# Shaping a minibinder against a bacterial corrinoid adenosyltransferase

The starting design, a 66-residue minibinder, lays its strands against a bacterial corrinoid adenosyltransferase, with a helix and loops adding contacts alongside. Every structure and binding effect here is computed rather than measured.

Target sequence: MQIENPPTETSGYKPQGERRGLILINTGDGKGKSTAAFGLALRAHGRGKPVKIYQFMKVPSARFGEHRVFEQLGVPIEGLGDGFSWKSKDLEHSAQLARDGWEKAAATITAGEHFMVVLDEVTYPIRFGWIPLEAVLDTLRQRPPHVHVVLTGRNAPEELVALADTVTEMKLIKHHYEAGVPAQRGIED

Starting binder: MSILEEAARRATGIQRGPNLMMIRVRGVDQRKAMRMAKALARKLNARPDIMYTEEHGTYNLFLQKK

Backbone model:
């Protein structure tokens, strides 16, 4: 049994675009950029969609809360950087790790085997000029039409924002550090 | 104590590249870290940014030449 519904006579009330892979950016000064991206990854994984997460500013051995959970879920998550800890060699080494990591991430996007690829904190190496902005833009423009890409980080370049389909700016309004509450596991890392 | 003097006191590491300097500071929140980065950037005619690290209360201050 089909309920009669004349929405086609009012097609101006329905989106007319075809479904396709989206470019989504979480940027801004506020908390939540990465967390919201991980929420998208969780939702996609919950629908049986293949997801890959790359973290450009974290070591491969990072064991933050999200690593523990995504490993349990079987969602690949991989640190591509040196973490800028006391073990970091120098900024040229950091730049080379970012270039190598980008090549890996770009290959994953281009292969089209994932529904969603998350590029966490990728704005830093782009803004630093370690990863060429035009290479990022070209990979995104040429990506297989079903692939969603989520990018996060402060100060997203204007060209990247212009290319994106959805951009969310996380605005810092208030932070618990202002009341003297220190960082806490499970909240910040 | 000025914000620059506090940044110097709390610095635990400095790394340099041709167009980028990174200063690691400890014992600060995000607002303080950004104030430090902005003050240093003004003195160095640079673009400021910050990044939370894996260590509690530790930030990397990035100073990129304009």
């Amino acid at each position: 049994m089909q309920i009669e519904n004349p929405p086609t006579e009012t097609s101006g009330y329905k989106p007319q675009g075809e479904r396709r892979g989206l470019i989504l950016i979480n940027t801004g000064d506020g908390k939540g950029k990465s967390t919201a991206a991980f929420g998208l990854a969780l939702r996609a994984h919950g629908r049986g969609k293949p997801v890959k997460i790359y973290q450009f500013m974290k070591v491969p051995s990072a064991r933050f809360g999200e690593h523990r959970v995504f490993e349990q879920l079987g969602v690949p998550i991989e640190g591509l950087g040196d973490g800028f800890s006391w073990k970091s060699k120098d900024l040229e080494h950091s730049a080379q790790l970012a270039r190598d990591g980008w090549e890996k991430a770009a290959a994953t996007i281009t292969a089209g085997e994932h529904f969603m690829v998350v590029l966490d904190e990728v704005t830093y190496p782009i803004r630093f000029g370690w990863i060429p902005l035009e290479a990022v833009l070209d990979t995104l423009r040429q990506r297989p039409p079903h692939v969603h890409v989520v990018l996060t980080g402060r100060n997203a370049p204007e060209e990247l924002v212009a290319l994106a389909d959805t951009v969310t700016e996380m605005k810092l309004i208030k932070h618990h550090y202002e009341a003297g509450v220190p960082a806490q596991r499970g909240i910040e890392d | 104590m000025s914000i620059l003097e506090e940044a110097a006191r709390r610095a635990t590491g400095i790394q340099r590249g041709p167009n980028l300097m990174m200063i690691r500071v400890r014992g600060v929140d995000q607002r303080k870290a950004m104030r430090m980065a902005k003050a240093l950037a003004r003195k160095l005619n640079a673009r400021p940014d910050i990044m939370y690290t894996e260590e509690h209360g530790t930030y990397n201050l990035f100073l990129q030449k304009k």

Binder Leu20, Met22, Met51 and Phe62 cover a hydrophobic surface that includes target Phe84, Leu91, Tyr124 and Phe128. Nearby, binder Asp49 forms salt bridges with target Arg127 and Arg154. Each mutant is made from, and compared with, the best design so far, called the template. Mutations are always in the binder.

## The strands and their adjoining loops

Should we expect Leu20Ile + Asp29Gln + Met34Leu + Phe62Gln to boost binding? Leu20 rests on target Leu91, Phe128 and Trp130, and Phe62 on target Tyr124 and Phe128. Loop residue Asp29 meets target Tyr177, while helical Met34 grazes target Arg154.

Result: No, expect a steep decline. No reliable pose emerges. Trading an aromatic ring for a polar amide may undo hydrophobic packing, though any of the mutations could contribute.

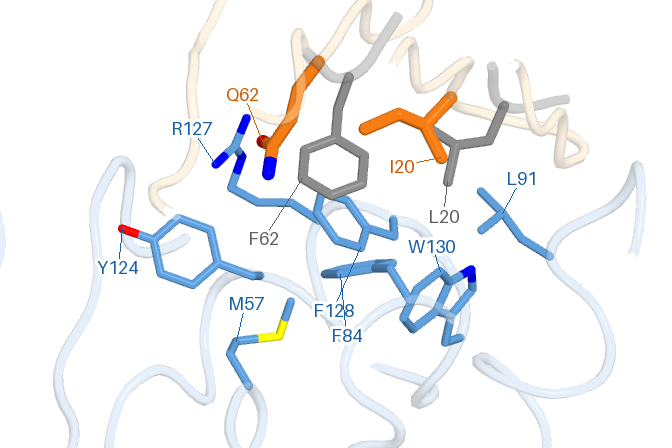
Leu20Ile and Phe62Gln near target Leu91, Tyr124 and Phe128, with old side chains gray, new ones orange and target residues blue. These views use one predicted model apiece and draw its polar contacts as dashes; the discussion ignores those that don't recur across predictions.

Is Leu20Arg + Arg24Leu + Asn60Phe + Phe62Tyr predicted to strengthen or weaken binding? Besides the same two packing positions, it changes Arg24, which hydrogen-bonds to the backbone of target Phe84 and Ser85, and Asn60, which brushes that phenylalanine.

Result: Predicted to weaken it greatly. The binder's placement becomes uncertain. Plausibly, Arg20 brings charge into a greasy patch, while Leu24 cannot make arginine's hydrogen bonds.

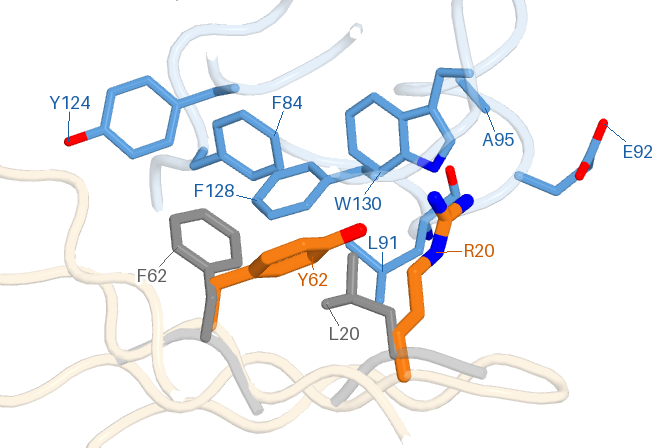
Leu20Arg and Phe62Tyr, overlaid on the template's pose, near target Leu91, Phe128 and Trp130.

Might Pro18Lys be expected to bind more poorly? Pro18 sits in a loop with no lasting target contact.

Result: No; it should bind better, and it becomes the template. Lys18 has no lasting contact either, but binder Gln15 gains backbone hydrogen bonds to target Phe84 and Ser85, while Arg24 loses its bond to that serine. Removing proline's rigid ring may let the neighboring strand settle differently.

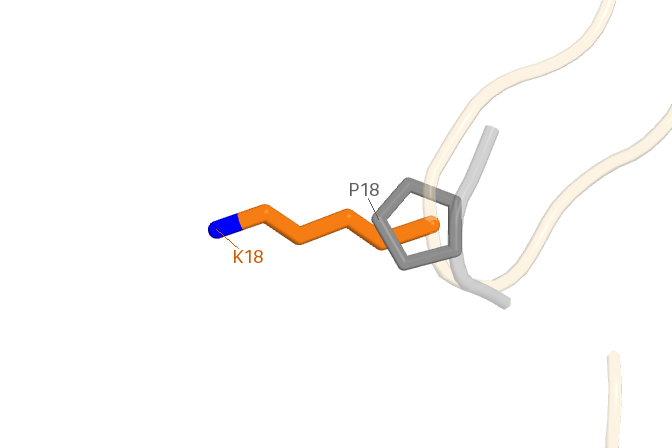
Pro18Lys, with no target residue close enough to be drawn.

Evaluate Gln15Tyr + Leu20Trp + Met34Tyr + Asn60Trp: better binder, worse binder, or equivalent? Gln15 now hydrogen-bonds to the backbone of target Phe84, Ser85 and Ser88. Leu20 lies on its hydrophobic patch, and the other two hardly reach the target.

Result: A much worse binder, by prediction. The model finds no convincing arrangement. So many bulky rings may crowd the interface, and Gln15's amide is gone too.

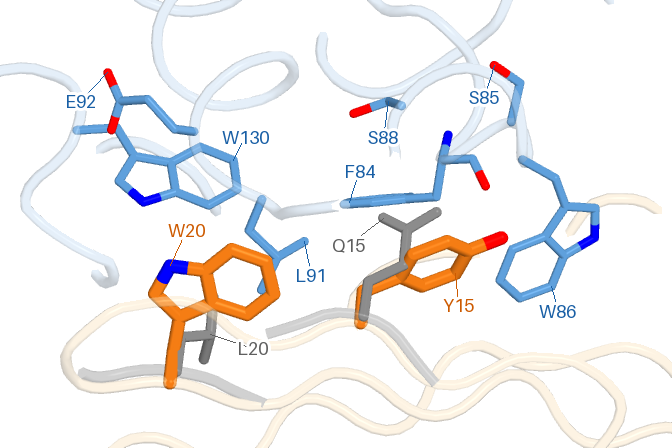
Gln15Tyr and Leu20Trp, overlaid on the template's pose, near target Phe84, Ser85, Leu91 and Trp130.

Does Arg47Asp reduce the predicted affinity? Arg47, on the third strand, lies close to the similarly charged target Arg127.

Result: Yes, it reduces it. Asp47 forms no lasting pair with that arginine, and the pose shifts. Binder Met51 gains packing, but Asp49 loses its salt bridge to target Arg154. Reversing a charge apparently can disturb a neighboring pair without creating a new one.

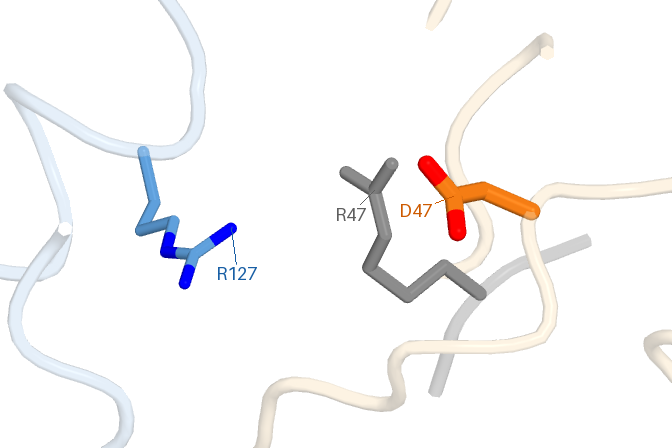
Arg47Asp beside target Arg127.

Should we expect Leu20Val + Glu54Leu to boost binding? Leu20 touches target Leu91, Phe128 and Trp130, and loop residue Glu54 forms a salt bridge with target Lys58.

Result: No, expect little change, so the template stays. Val20 keeps both aromatic partners but misses the leucine, and Leu54 rests against target Asp189. A smaller hydrophobic residue at 20 and the loss of this salt bridge seem tolerable, at least together.

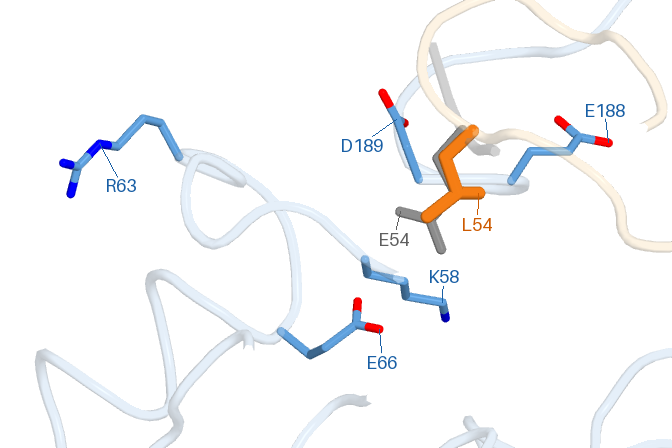
Glu54Leu near target Lys58, Glu188 and Asp189.

Is Ile50Ala predicted to strengthen or weaken binding? Ile50 lies against target Arg154, and its backbone hydrogen-bonds to target Tyr124.

Result: Predicted to weaken it sharply, leaving no dependable pose. Alanine has the same backbone, so the side chain probably matters, either by packing or by holding the strand in shape, as β-branched residues do well.

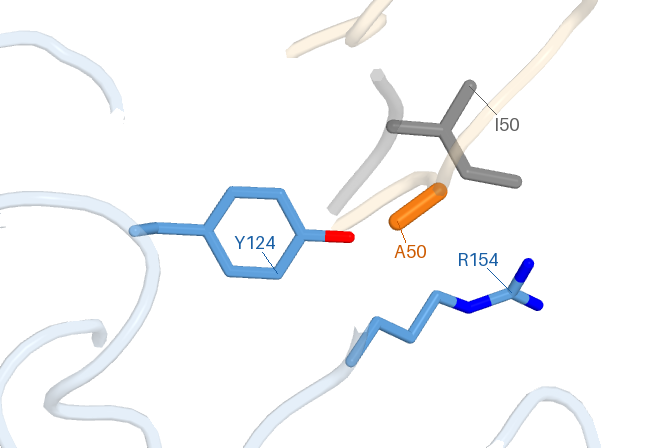
Ile50Ala near target Tyr124 and Arg154.

Might Gly13Thr be expected to bind more poorly? Gly13, on the first strand, only skims target Trp86.

Result: No; binding should be similar, and the template is unchanged. Thr13 finds no regular partner, and binder Gln15 loses its bond to target Ser85 at little apparent cost.

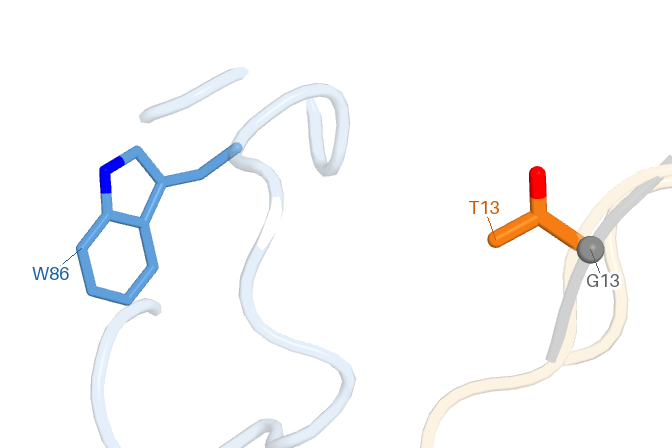
Gly13Thr near target Trp86.

## The charged patch and the aromatic surface

Evaluate Gly13Leu + Met22His + Asp49Arg + Glu54Leu: better, worse, or equivalent? Gly13 skims target Trp86, and Met22 covers target Phe84 and Leu91. Asp49 pairs with target Arg154 and hydrogen-bonds to target Asn155, while Glu54 pairs with target Lys58.

Result: A far worse binder is predicted. It docks differently: Arg49 lands on target Leu91, Leu54 meets target Met57, Glu121 and Tyr124, and His22 scarcely reaches target Phe84. Since Glu54Leu was tolerated earlier, likelier culprits are a positive charge facing the target's arginines and a polar ring replacing methionine.

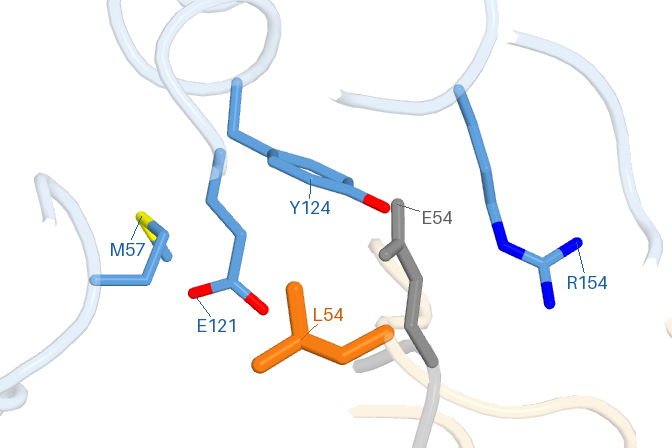
Glu54Leu near target Met57, Glu121 and Tyr124, with the template overlaid on the mutant's pose.

Does Arg47Tyr reduce the predicted affinity? The template still has Arg47 near target Arg127.

Result: No, it leaves it about as is, and is not kept. Tyr47 makes no persistent contact. Removing the like charge is apparently not enough in itself to help.

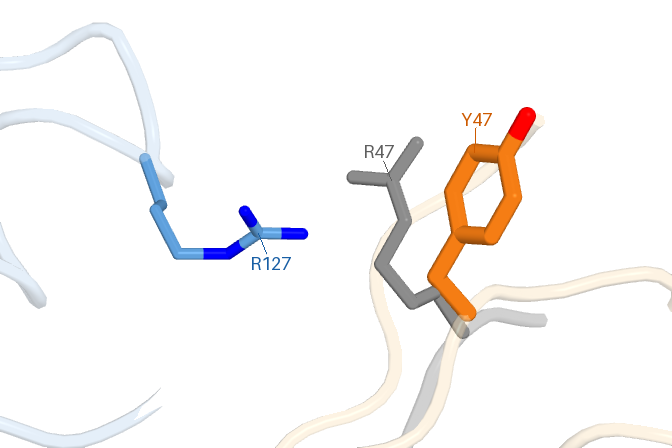
Arg47Tyr beside target Arg127.

Should we expect Gln64Tyr to boost binding? Gln64, on the fourth strand, hydrogen-bonds to the backbone of target Arg127 and leans on target Phe128.

Result: No, expect a decline. Tyr64 lies against both residues but lacks the hydrogen bond, and binder Met22 loses touch with target Leu91. The ring's packing seems a poor exchange for a well-placed amide.

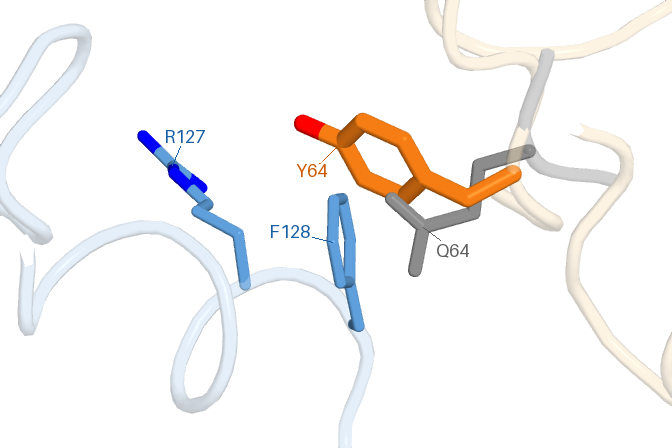
Gln64Tyr beside target Arg127 and Phe128.

## Around the target's Gly83–Trp86 loop

Is Arg24Met + Asp29Ser + Thr53Asn + Gly57His predicted to strengthen or weaken binding? Arg24 hydrogen-bonds to the backbone of target Gly83, and binder Asp29 touches target Tyr177. Thr53 and Gly57 have no consistent partners.

Result: Predicted to strengthen it, so this becomes the template. Asn53 takes over the bond to target Gly83, while Met24 just brushes target Phe84. His57 meets target Ala183 and hydrogen-bonds to target Asp189, and Ser29 touches target Tyr177 and Glu178. Binder Lys18 gains a backbone bond to target Glu92, though Gln15 lets go of target Phe84. Engaging idle positions may explain the gain, but no single mutation can be credited.

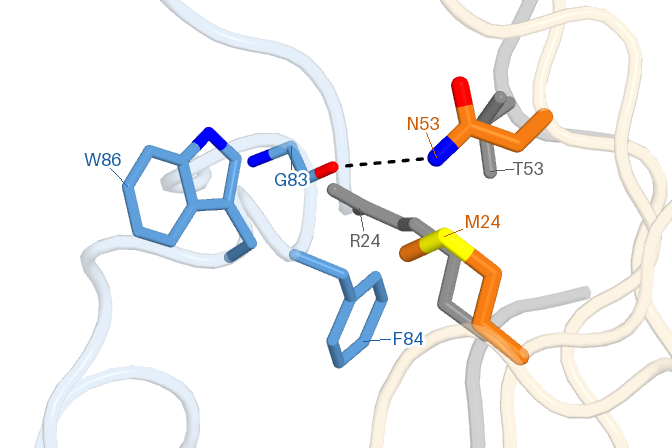
Arg24Met and Thr53Asn near target Gly83, Phe84 and Trp86.

Might His56Tyr be expected to bind more poorly? In this template, loop residue His56 has no settled contact.

Result: No; binding should be similar, and His56 stays. Tyr56 reaches target Ser85 and Trp86, and binder Gln15 gains packing on target Ser88 and Lys89. Why these additions bring no benefit is unclear.

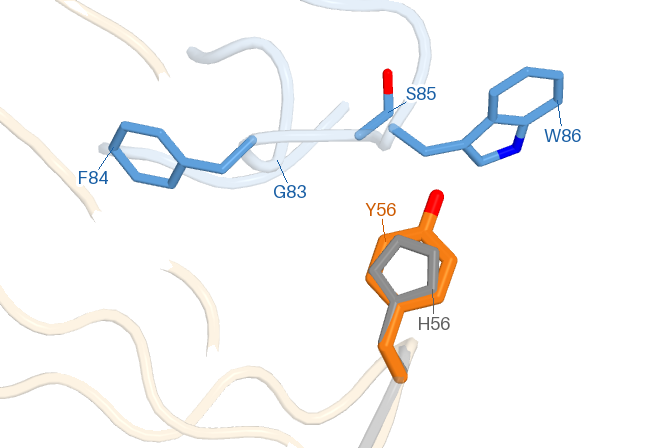
His56Tyr near target Ser85 and Trp86.

Evaluate Met51Glu: better, worse, or equivalent? Met51 nestles among target Met57, Phe84 and Tyr124.

Result: A much worse binder is expected, with no trustworthy pose. Burying a carboxylate among these side chains would cost it its water, and nearby target Glu121 may repel it.

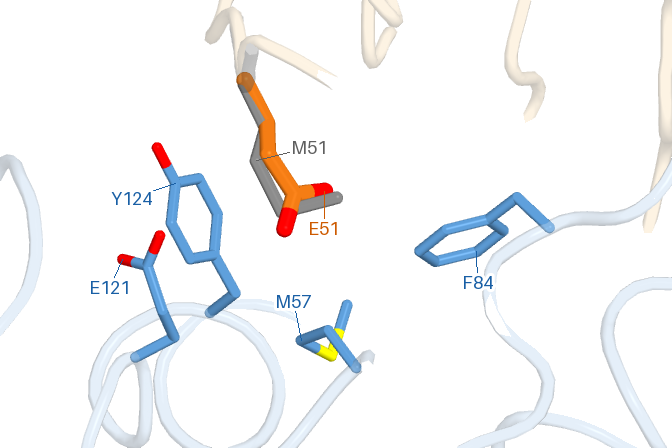
Met51Glu, overlaid on the template's pose, among target Met57, Phe84, Glu121 and Tyr124.

## The hydrophobic center and its rim

Does Lys18Ala + Leu20Ile + Glu54Lys + Phe62Val reduce the predicted affinity? Lys18 contacts target Glu92, Leu20 covers target Leu91, Phe128 and Trp130, and Phe62 covers target Phe84, Tyr124 and Phe128. Glu54 pairs with target Lys58 and touches target Phe64, close to target Glu121.

Result: Yes, it reduces it greatly. Ala18 keeps the backbone bond, but Ile20 and Val62 each retain only target Phe128. Lys54 gains a salt bridge to target Glu66 while sitting near the positive target Lys58. Binder Met22 and Met51 pick up packing, but Ile50 loses its bond to target Tyr124. Thinner hydrophobic coverage is a likely cause, although the effects cannot be separated.

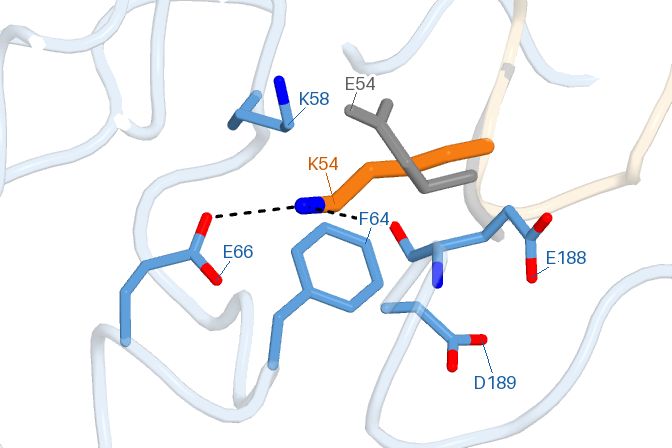
Glu54Lys near target Lys58, Phe64 and Glu66.

Should we expect Glu55Gln to boost binding? Loop residue Glu55 makes only glancing contact with target Phe64.

Result: No, expect no real change, and the template stands. Gln55 lightly touches target Val59, Phe64 and Gly83, and binder Ile50 gains a backbone bond to target Arg154. The charge at 55 seems to matter little.

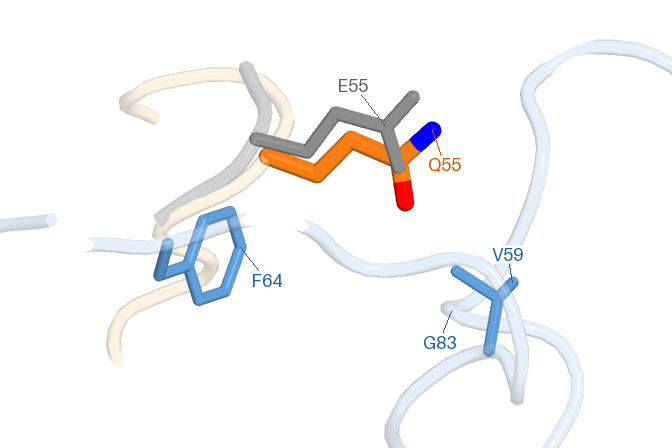
Glu55Gln near target Val59, Phe64 and Gly83.

Is Thr12Val + Arg47Ile predicted to strengthen or weaken binding? Thr12, on the first strand, has no stable contact, and Arg47 remains near target Arg127.

Result: Predicted to strengthen it, and both mutations are kept. Val12 and binder His56 now lie against target Trp86, while Ile47 has no regular partner. Because tyrosine at 47 changed little, the new packing is an appealing explanation, but isoleucine could also steady its strand.

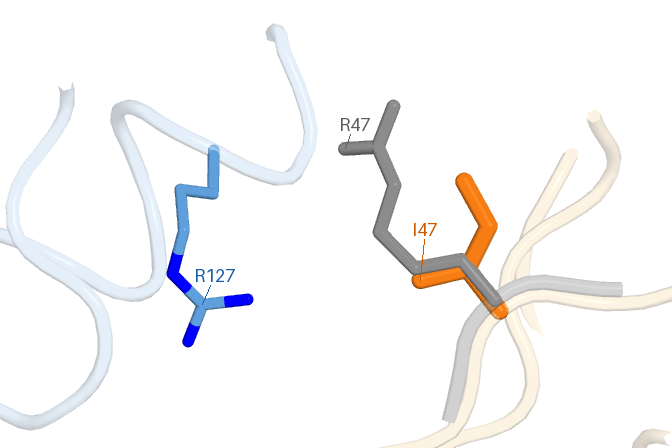
Arg47Ile beside target Arg127.

## What this target wants

The best design carries Thr12Val + Pro18Lys + Arg24Met + Asp29Ser + Arg47Ile + Thr53Asn + Gly57His. It is predicted to bind far better than the start, in a well-defined pose.

Final binder: MSILEEAARRAVGIQRGKNLMMIMVRGVSQRKAMRMAKALARKLNAIPDIMYNEEHHTYNLFLQKK

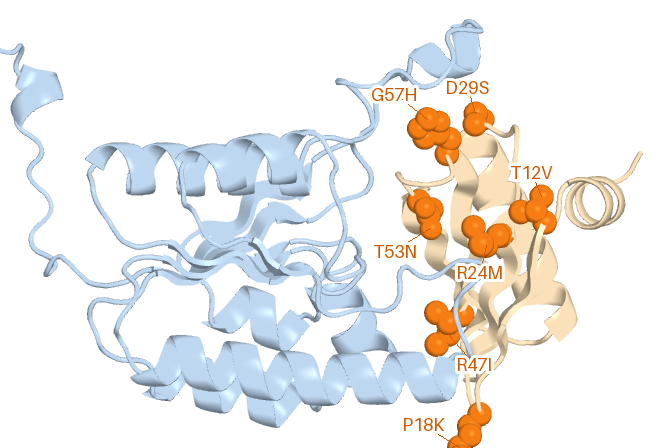
The whole final complex, target pale blue and binder pale orange, with side chains that differ from the start as orange spheres.

The predictions favor keeping the binder's hydrophobic center. The clearest cases are Ile50 against target Arg154 and Met51 among target Met57, Phe84 and Tyr124. Combined mutants also suggest keeping an aliphatic residue at 20, methionine at 22 and phenylalanine at 62.

Around that center, they favor acidic Asp49 facing the target's arginines, and the amides of Gln15, Asn53 and Gln64 facing target backbone. The rim appears to welcome lysine in place of proline at 18 and, as parts of combinations, Val12 against target Trp86, His57 beside target Asp189 and uncharged Ile47.

They argue against shrinking Ile50, putting an acid at 47 or 51, and replacing Gln64 with tyrosine. Less directly, they discourage a positive charge at 20 or 49 and adding several bulky rings at once.